Designing a minibinder against FliS

The target is the flagellar protein FliS from the Bacteroidota/Chlorobiota group.

Target sequence: MSTLHYMRQYQEQAVLSASPAQLILKLYDLGIAACKRGDRAKVRAVLVELISALNFEAGGELAERLYALYEFCLRESAIGDLSVVQRILEGLREAWYEGVVMARAA

Starting binder sequence: SPSFEKFQIALIKFLLDILREARKKGKPKPALLELFKLLFSFVAYFLKQAKSSSDSKDSKDLAEEIKKLLQEVEKEFKKVLKQ

In silico complex, binder last:
Amino acid sequence: MSTLHYMRQYQEQAVLSASPAQLILKLYDLGIAACKRGDRAKVRAVLVELISALNFEAGGELAERLYALYEFCLRESAIGDLSVVQRILEGLREAWYEGVVMARAA
Amino acid sequence: SPSFEKFQIALIKFLLDILREARKKGKPKPALLELFKLLFSFVAYFLKQAKSSSDSKDSKDLAEEIKKLLQEVEKEFKKVLKQ
Repeated sequence: MSTLHYMRQYQEQAVLSASPAQLILKLYDLGIAACKRGDRAKVRAVLVELISALNFEAGGELAERLYALYEFCLRESAIGDLSVVQRILEGLREAWYEGVVMARAA
Repeated sequence: SPSFEKFQIALIKFLLDILREARKKGKPKPALLELFKLLFSFVAYFLKQAKSSSDSKDSKDLAEEIKKLLQEVEKEFKKVLKQ
């Protein structure tokens, strides 16, 4: 059973019980945790799922720039510095939290 | 959908944190320079969006904050290049 198959199954379950924004935040959390423990395979699987979740029709230039940033993280996750990948995922998570969770609370 | 302006501000602040860390470590590695280029492409996109957004006081206040943050990013980046 591939990591991509497991991640798709997890994503499908979360769609039944959580909002799309919460799905993205959970993917960031999974990627951050994987970075902290040095699990390059899991980091790559999370990044592939984040790329597959991009909506270029709705997101336009933002989606393209996120794609480029995720691709950079994929290259770094192979043999590079996972602390850099971790920092990027943490920054993106904070941005999504601020833009989705805090905006709704107001 | 997420609040676009708050997403922009959070991402720009993240870029500032990276630039300040890079200054502490001396010359940035090639991968870090590539990351700066990618994040600066966000900055250029956000500046273009801020110029086209001008209709409300809240939108105008957020655009001014973004402009000031972008100026700080440029200042920090120039310092990194001088090291």

Every structure and change in binding described here is a computed prediction, not a measurement.

1. The first mutant carries p.Phe4Glu, replacing a ring on binder helix 1 that only grazes the target's Leu62. Predicted binding is about the same, so the starting design remains the reference. Glu4 finds no lasting partner, which suggests the ring contributes little.

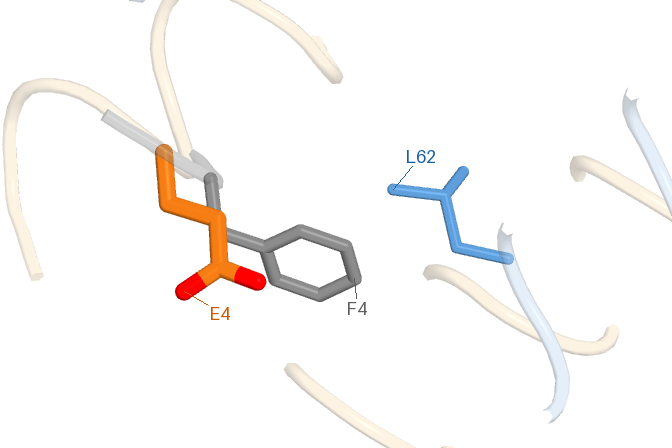
The p.Phe4Glu site beside target Leu62, with the old side chain gray, the new one orange and target residues blue. The close-ups each come from a single predicted structure, whose polar contacts are dashed; some don't hold up in repeat predictions, and the text doesn't count them.

2. One turn along, p.Phe7Ile changes a residue that rests on the target's Ala95. This is predicted to impair binding. The mutant cannot be placed reliably on FliS; perhaps a shorter, branched side chain cannot cover the surface that a flat ring does.

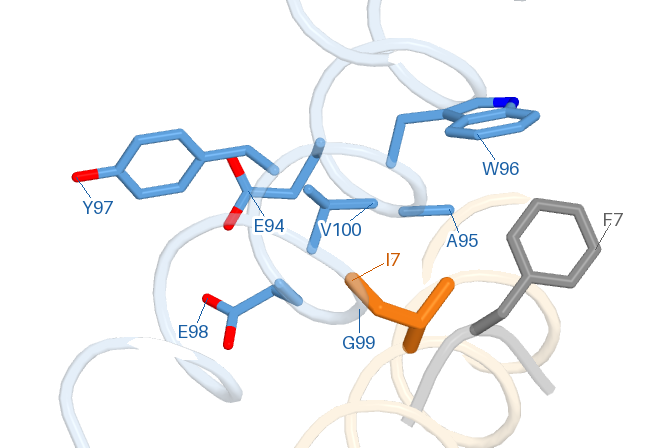
The p.Phe7Ile mutant overlaid on the reference pose, near target Ala95, Trp96 and Gly99.

3. Next come p.Pro2Leu, p.Ala10Phe, p.Glu21Asp and p.Leu35Val together. Binder Pro2 has no stable contact, Ala10 meets target Ala95, Glu21 forms a salt bridge with target Arg87, and Leu35 on helix 2 lies against target Phe72 and Ile88. The result is a large predicted loss, with no dependable pose. Crowding at position 10 or shorter reach at 21 and 35 could be responsible.

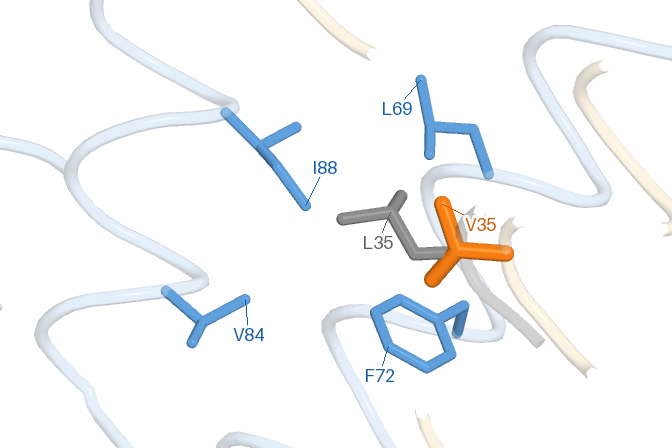
The p.Leu35Val site with target Leu69, Phe72, Val84 and Ile88.

4. The mutation p.Phe14Glu replaces a helix 1 ring that covers the target's Arg87, Ile88 and Gly91. It comes out behind in the prediction. No convincing complex emerges, possibly because glutamate gives up packing and brings a negative charge near the target's Glu94.

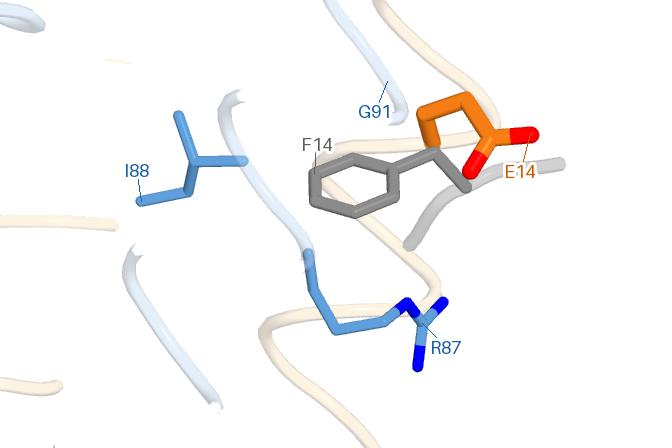
The p.Phe14Glu site with target Arg87, Ile88 and Gly91.

5. This mutant combines p.Pro2Met, p.Lys6Phe, p.Glu21Trp and p.Leu35Phe. Binder Pro2 has no regular partner and Lys6 brushes target Glu98, while Glu21 pairs with target Arg87 and Leu35 contacts target Phe72 and Ile88. Predicted affinity is lower. The pose is uncertain, but losing the salt bridge and crowding position 35 are plausible costs.

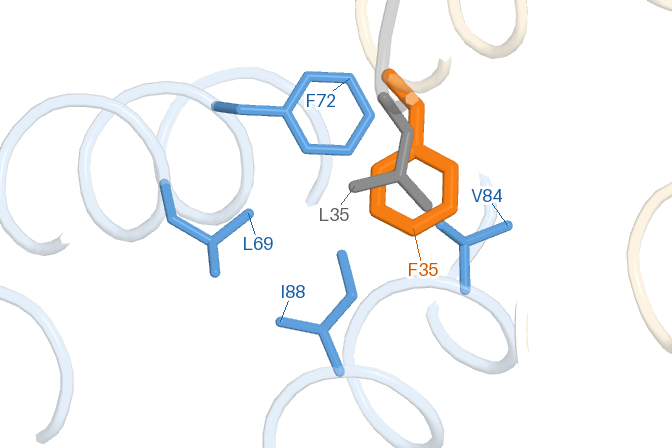
The p.Leu35Phe site among target Leu69, Phe72, Val84 and Ile88.

6. Both helices change with p.Phe4Glu, p.Phe14Arg, p.Ala31Lys and p.Leu38Ile. Binder Phe4 grazes target Leu62, Phe14 covers target Arg87, Ile88 and Gly91, Ala31 touches target Phe72, and Leu38 meets target Ala68 and Phe72. The predicted gain is large, and this mutant becomes the reference. The binder shifts: Glu4 hydrogen-bonds to the backbone of target Thr3 and Leu4, and Ile38 also reaches target Leu69. Arg14 and Lys31 form salt bridges with target Glu94 and Glu76, respectively, although Lys31 sits near the target's positive Arg75. Unchanged binder residues Leu15, Ile18 and Ser41 gain packing too. Better charge matching and a closer fit may both help, but no single mutation can take the credit.

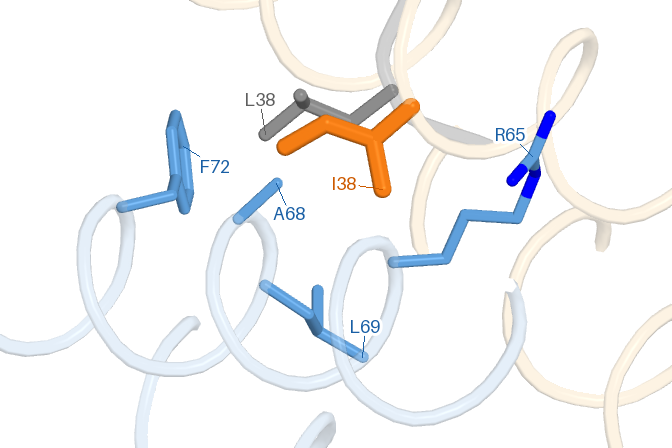
The p.Leu38Ile site with target Arg65, Ala68, Leu69 and Phe72.

7. With p.Leu35Gln, an amide replaces the leucine lying against the target's Phe72 and Ile88. Predicted affinity is much lower. The mutant has no reliable pose, probably because burying a polar group between these hydrophobic residues costs it hydrogen bonds to water without supplying replacements.

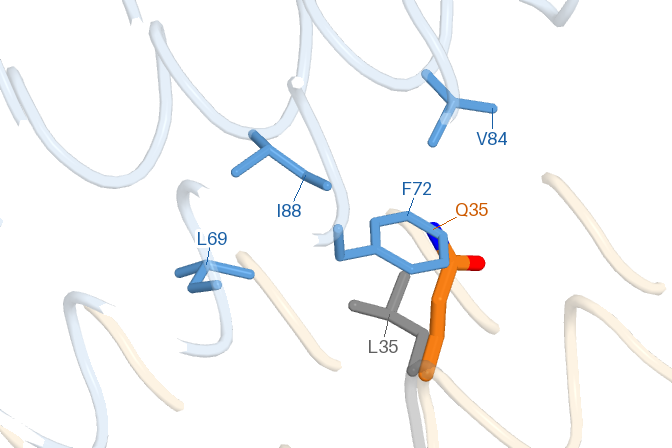
The p.Leu35Gln mutant overlaid on the reference pose, near target Phe72 and Ile88.

8. On helix 1, p.Ile18Val trims one carbon from a side chain touching the target's Arg87 and Ile88. It is predicted to improve binding and is carried forward. Val18 keeps both partners, while binder Leu11 gains packing against target Ala95, and Arg14 against target Glu94. The smaller residue may let the helix settle closer.

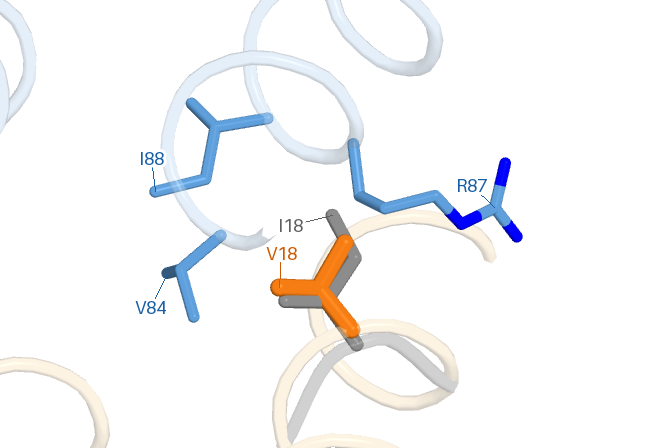
The p.Ile18Val site with target Val84, Arg87 and Ile88.

9. Here p.Leu15Ile, p.Val18Leu, p.Glu21Pro and p.Glu34Ala arrive together. Binder Leu15 touches target Leu69, Val18 meets target Arg87 and Ile88, and Glu21 pairs with that arginine. Binder Glu34 rests on target Phe72 and pairs with target Arg75. The mutant comes out far behind in the prediction, without a trustworthy pose. Removing both acids and putting proline into a helix are likely liabilities, though their effects cannot be separated.

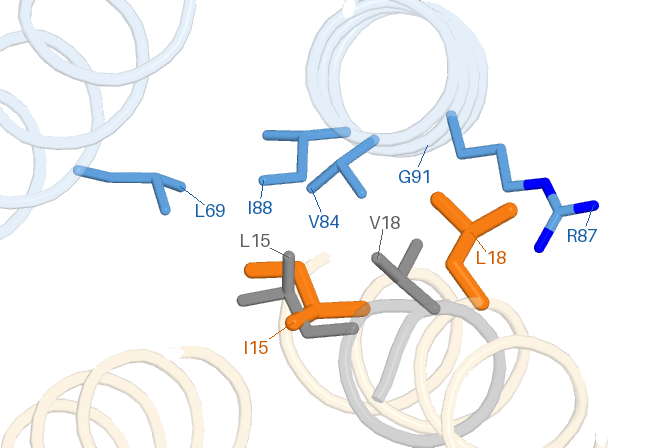
The p.Val18Leu and p.Leu15Ile sites with target Leu69, Arg87 and Ile88.

10. The mutation p.Phe7Gln removes a ring that now touches the target's Thr3, Met7, Leu62, Ala95 and Trp96. It is predicted to be very harmful, and the binder's placement becomes uncertain. Since isoleucine also falls short here, this largely nonpolar site seems to favor a broad aromatic side chain.

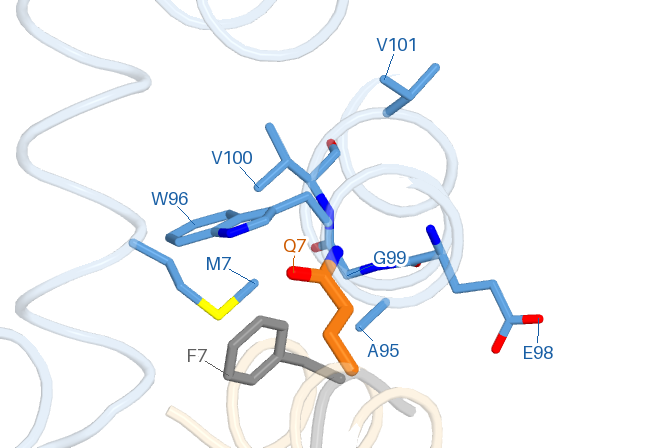
The p.Phe7Gln mutant overlaid on the reference pose, near target Met7, Ala95 and Trp96.

11. This mutant carries p.Ser3Ala, p.Lys6Arg, p.Tyr45Leu and p.Gln49Leu. Binder Ser3 skims target Met7, Gly99 and Ala103, and Lys6 touches target Glu98. Tyr45 lies along target Glu61, Leu62 and Arg65, and both it and Gln49 hydrogen-bond to the target's N-terminal residues. The set is predicted to be harmless but offers no gain, so the reference stands. Leu45 preserves the packing, Leu49 loses contact, and Ala3 and Arg6 gain packing on target Gly99 and Met102, respectively. The lost hydrogen bonds may be unimportant or offset by these additions.

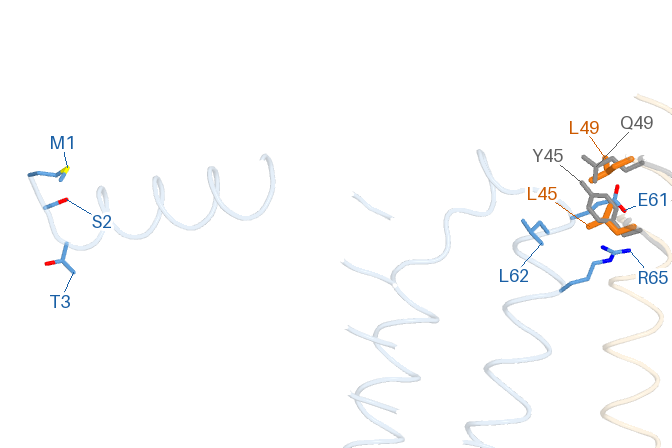
The p.Tyr45Leu and p.Gln49Leu sites with target Met1, Thr3, Glu61, Leu62 and Arg65.

12. Next are p.Ser3Val, p.Arg14Tyr, p.Glu21Arg and p.Ser41Gly. Binder Ser3 makes only glancing contact, Arg14 and Glu21 pair with target Glu94 and Arg87, respectively, and Ser41 hydrogen-bonds to target Arg65. A large predicted loss follows. Val3 gains packing, but Tyr14 loses the salt bridge, Arg21 puts its positive charge beside target Arg87, and Gly41 hardly reaches target Arg65. These disrupted polar interactions probably outweigh the added contact.

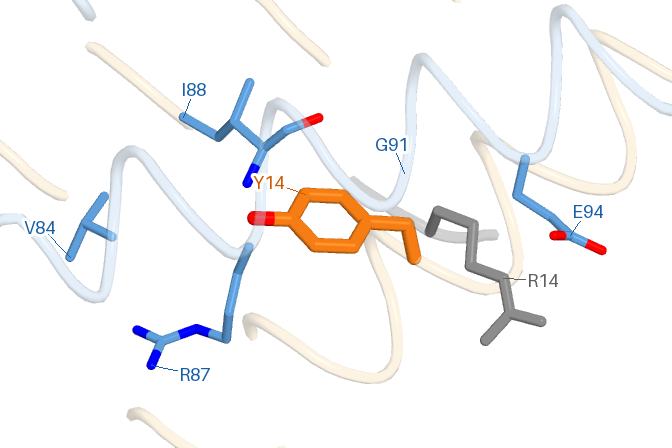
The p.Arg14Tyr site with target Arg87, Gly91 and Glu94.

13. On its own, p.Arg14Val replaces the arginine that lies over target Gly91 and forms a salt bridge with target Glu94. This is predicted to impair binding severely. Val14 still touches the glycine but loses the glutamate, suggesting that arginine's reach and charge matter here.

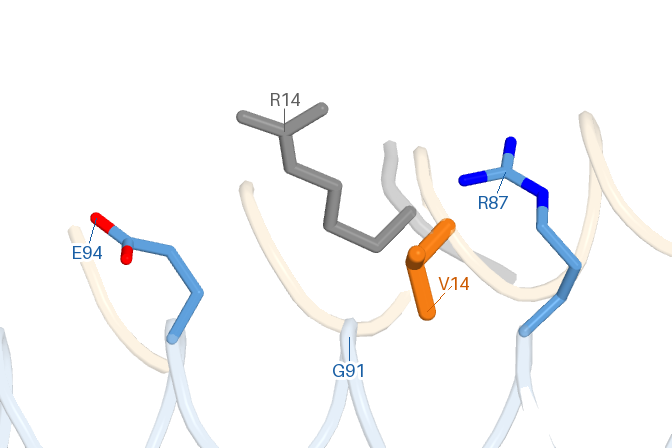
The p.Arg14Val site with target Arg87, Gly91 and Glu94.

14. On helix 2, p.Ser41Ala removes the hydroxyl from a serine that hydrogen-bonds to the target's Arg65. Predicted affinity is far lower, and no reliable pose is found. Alanine is similar in size and suits helices, so the missing side-chain hydrogen bond is the likeliest cause.

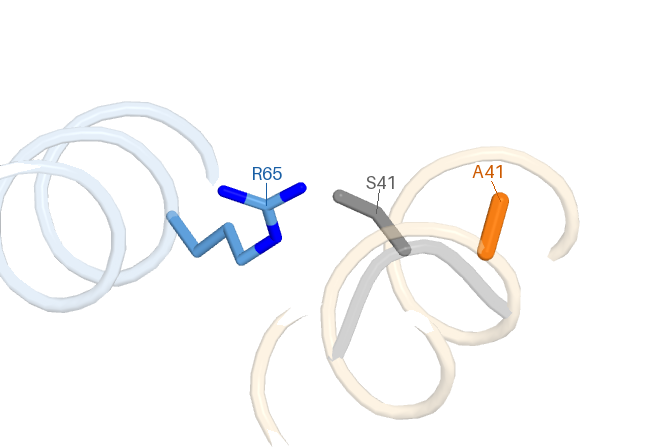
The p.Ser41Ala mutant overlaid on the reference pose, beside target Arg65.

15. Next door, p.Phe42Tyr adds a hydroxyl to a ring nestled among the target's Leu62, Arg65, Leu66 and Leu69. The mutant comes out far behind in the prediction. Its contacts are uncertain, but this leucine-lined site may offer neither room nor a partner for the polar group.

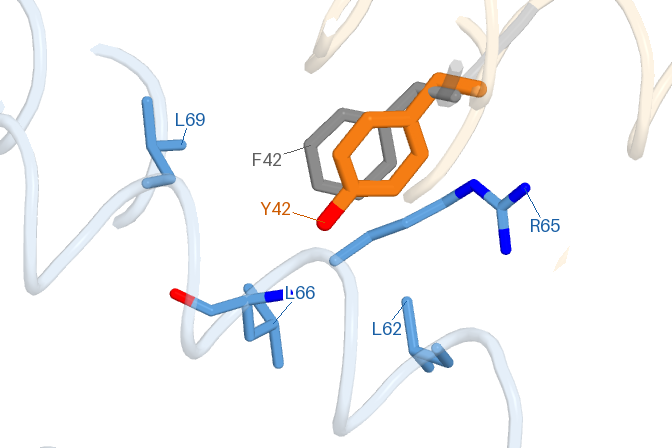
The p.Phe42Tyr site with target Leu62, Arg65, Leu66 and Leu69.

16. In the loop between binder helices 1 and 2, p.Lys27Tyr replaces a lysine that pairs with target Glu76 and touches target Val84. It is predicted to be helpful and joins the reference. Tyr27 hydrogen-bonds to target Glu76 and packs against it and target Phe72, Asp81 and Val84. Binder Lys31 gains contact with target Phe72 as Ile38 loses it, and no longer sits close to target Arg75. Broader packing and less repulsion may more than repay the lost salt bridge.

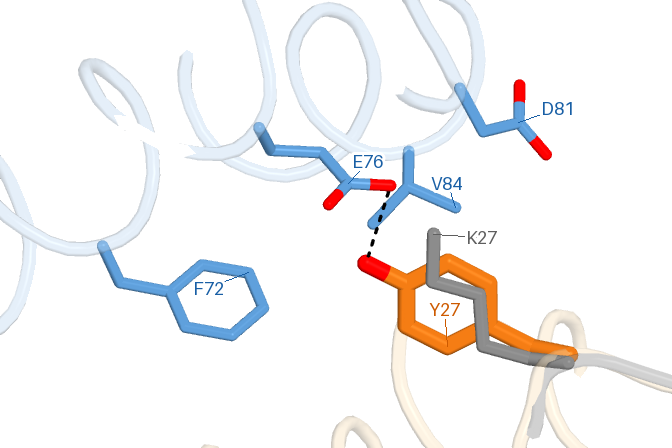
The p.Lys27Tyr site with target Phe72, Glu76, Asp81 and Val84.

17. The mutation p.Lys31Arg alters a residue that leans on target Phe72 and pairs with target Glu76. Predicted binding is essentially unchanged, and lysine stays. Arg31 keeps both interactions but approaches target Arg75, while binder Ile38 regains target Phe72. The repulsion and extra packing may cancel.

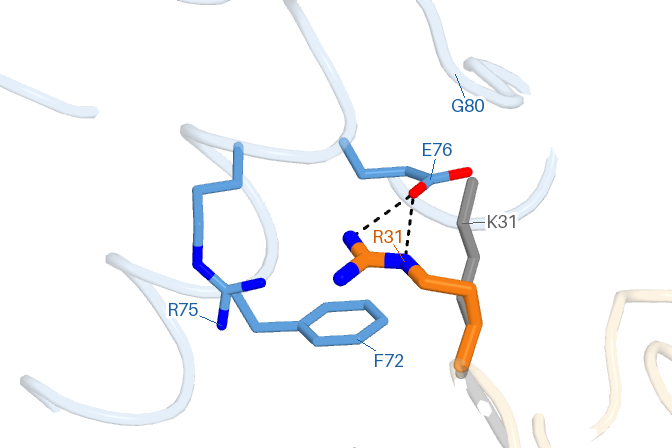
The p.Lys31Arg site with target Phe72, Arg75 and Glu76.

18. Helix 1 receives p.Glu4Leu, p.Arg14Met, p.Leu15Phe and p.Lys25Arg. Binder Glu4 now only brushes target Ser2 and Leu4, Arg14 rests on target Gly91 and Glu94, Leu15 touches target Leu69, and Lys25 hydrogen-bonds to target Ser83. The predicted loss is large. Met14 trades target Glu94 for Ile88 and Leu92, and Arg25 pairs with target Asp81, but Leu4 and Phe15 find no stable partners. Binder Phe7 and Tyr27 also lose some packing, so the new contacts seem to come at the expense of more valuable ones.

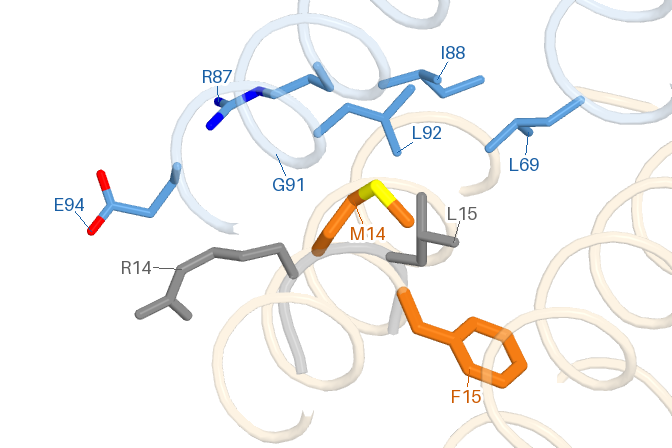
The p.Arg14Met and p.Leu15Phe sites with target Leu69, Ile88, Leu92 and Glu94.

19. With p.Glu34Trp, a large ring replaces a helix 2 glutamate that touches target Phe72 and pairs with target Arg75, close to the target's negative Glu71. The prediction comes out about level, and the reference is kept. Trp34 lies against target Phe72 and Arg75, so packing and relief from repulsion may compensate for the salt bridge.

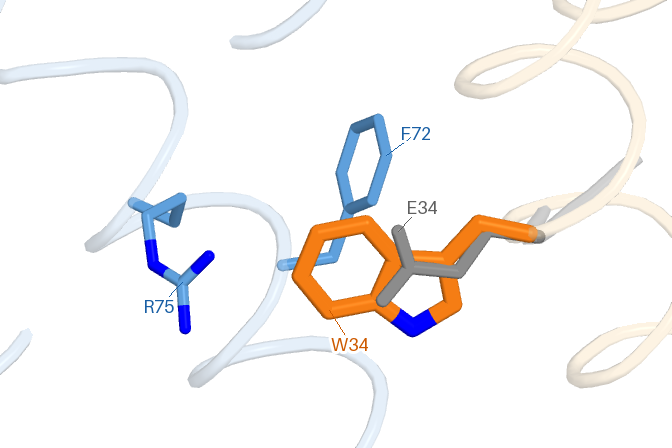
The p.Glu34Trp site with target Phe72 and Arg75.

The best design overall is mutant 16, which comes out far ahead of the start in the prediction and has a confidently modelled interface. It carries p.Phe4Glu, p.Phe14Arg, p.Ile18Val, p.Lys27Tyr, p.Ala31Lys and p.Leu38Ile.

Final binder sequence: SPSEEKFQIALIKRLLDVLREARKKGYPKPKLLELFKILFSFVAYFLKQAKSSSDSKDSKDLAEEIKKLLQEVEKEFKKVLKQ

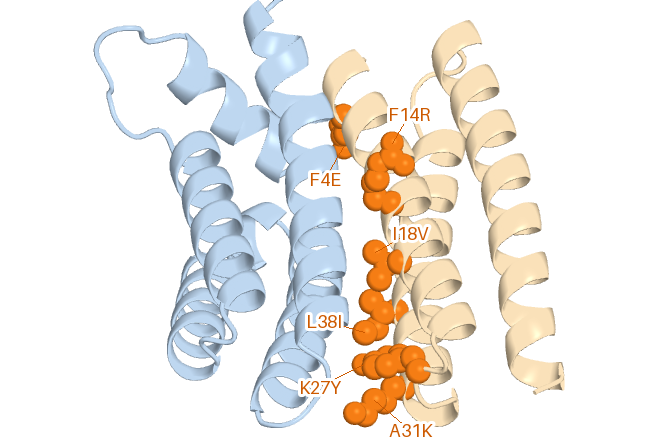
The final complex, with FliS pale blue, the binder pale orange and side chains that differ from the start as orange spheres.

For FliS, the predictions favor a closely fitted hydrophobic core spread over two binder helices. Phenylalanine suits binder position 7, against target Leu62, Ala95 and Trp96, and position 42, among target Leu62, Leu66 and Leu69. Leucine suits position 35, against target Phe72 and Ile88, and valine is preferred to isoleucine at 18. Binder Leu15 and Ile38 add packing on target Leu69, while a tyrosine at loop position 27 extends the interface with both packing and a hydrogen bond.

Around that core, the predictions favor well-matched polar residues, most clearly arginine at binder position 14 beside target Glu94 and serine at 41 beside target Arg65. The model also pairs an acid at 21 with target Arg87, though that position is never changed alone, and either lysine or arginine at 31 with target Glu76. Binder positions 4, 34, 45 and 49 appear more tolerant.

The predictions argue against adding polar groups at binder positions 7, 35 or 42, putting a short or acidic residue at 14, and removing the hydroxyl at 41. Proline or a positive charge at 21 also looks risky, although that evidence comes only from combined mutations.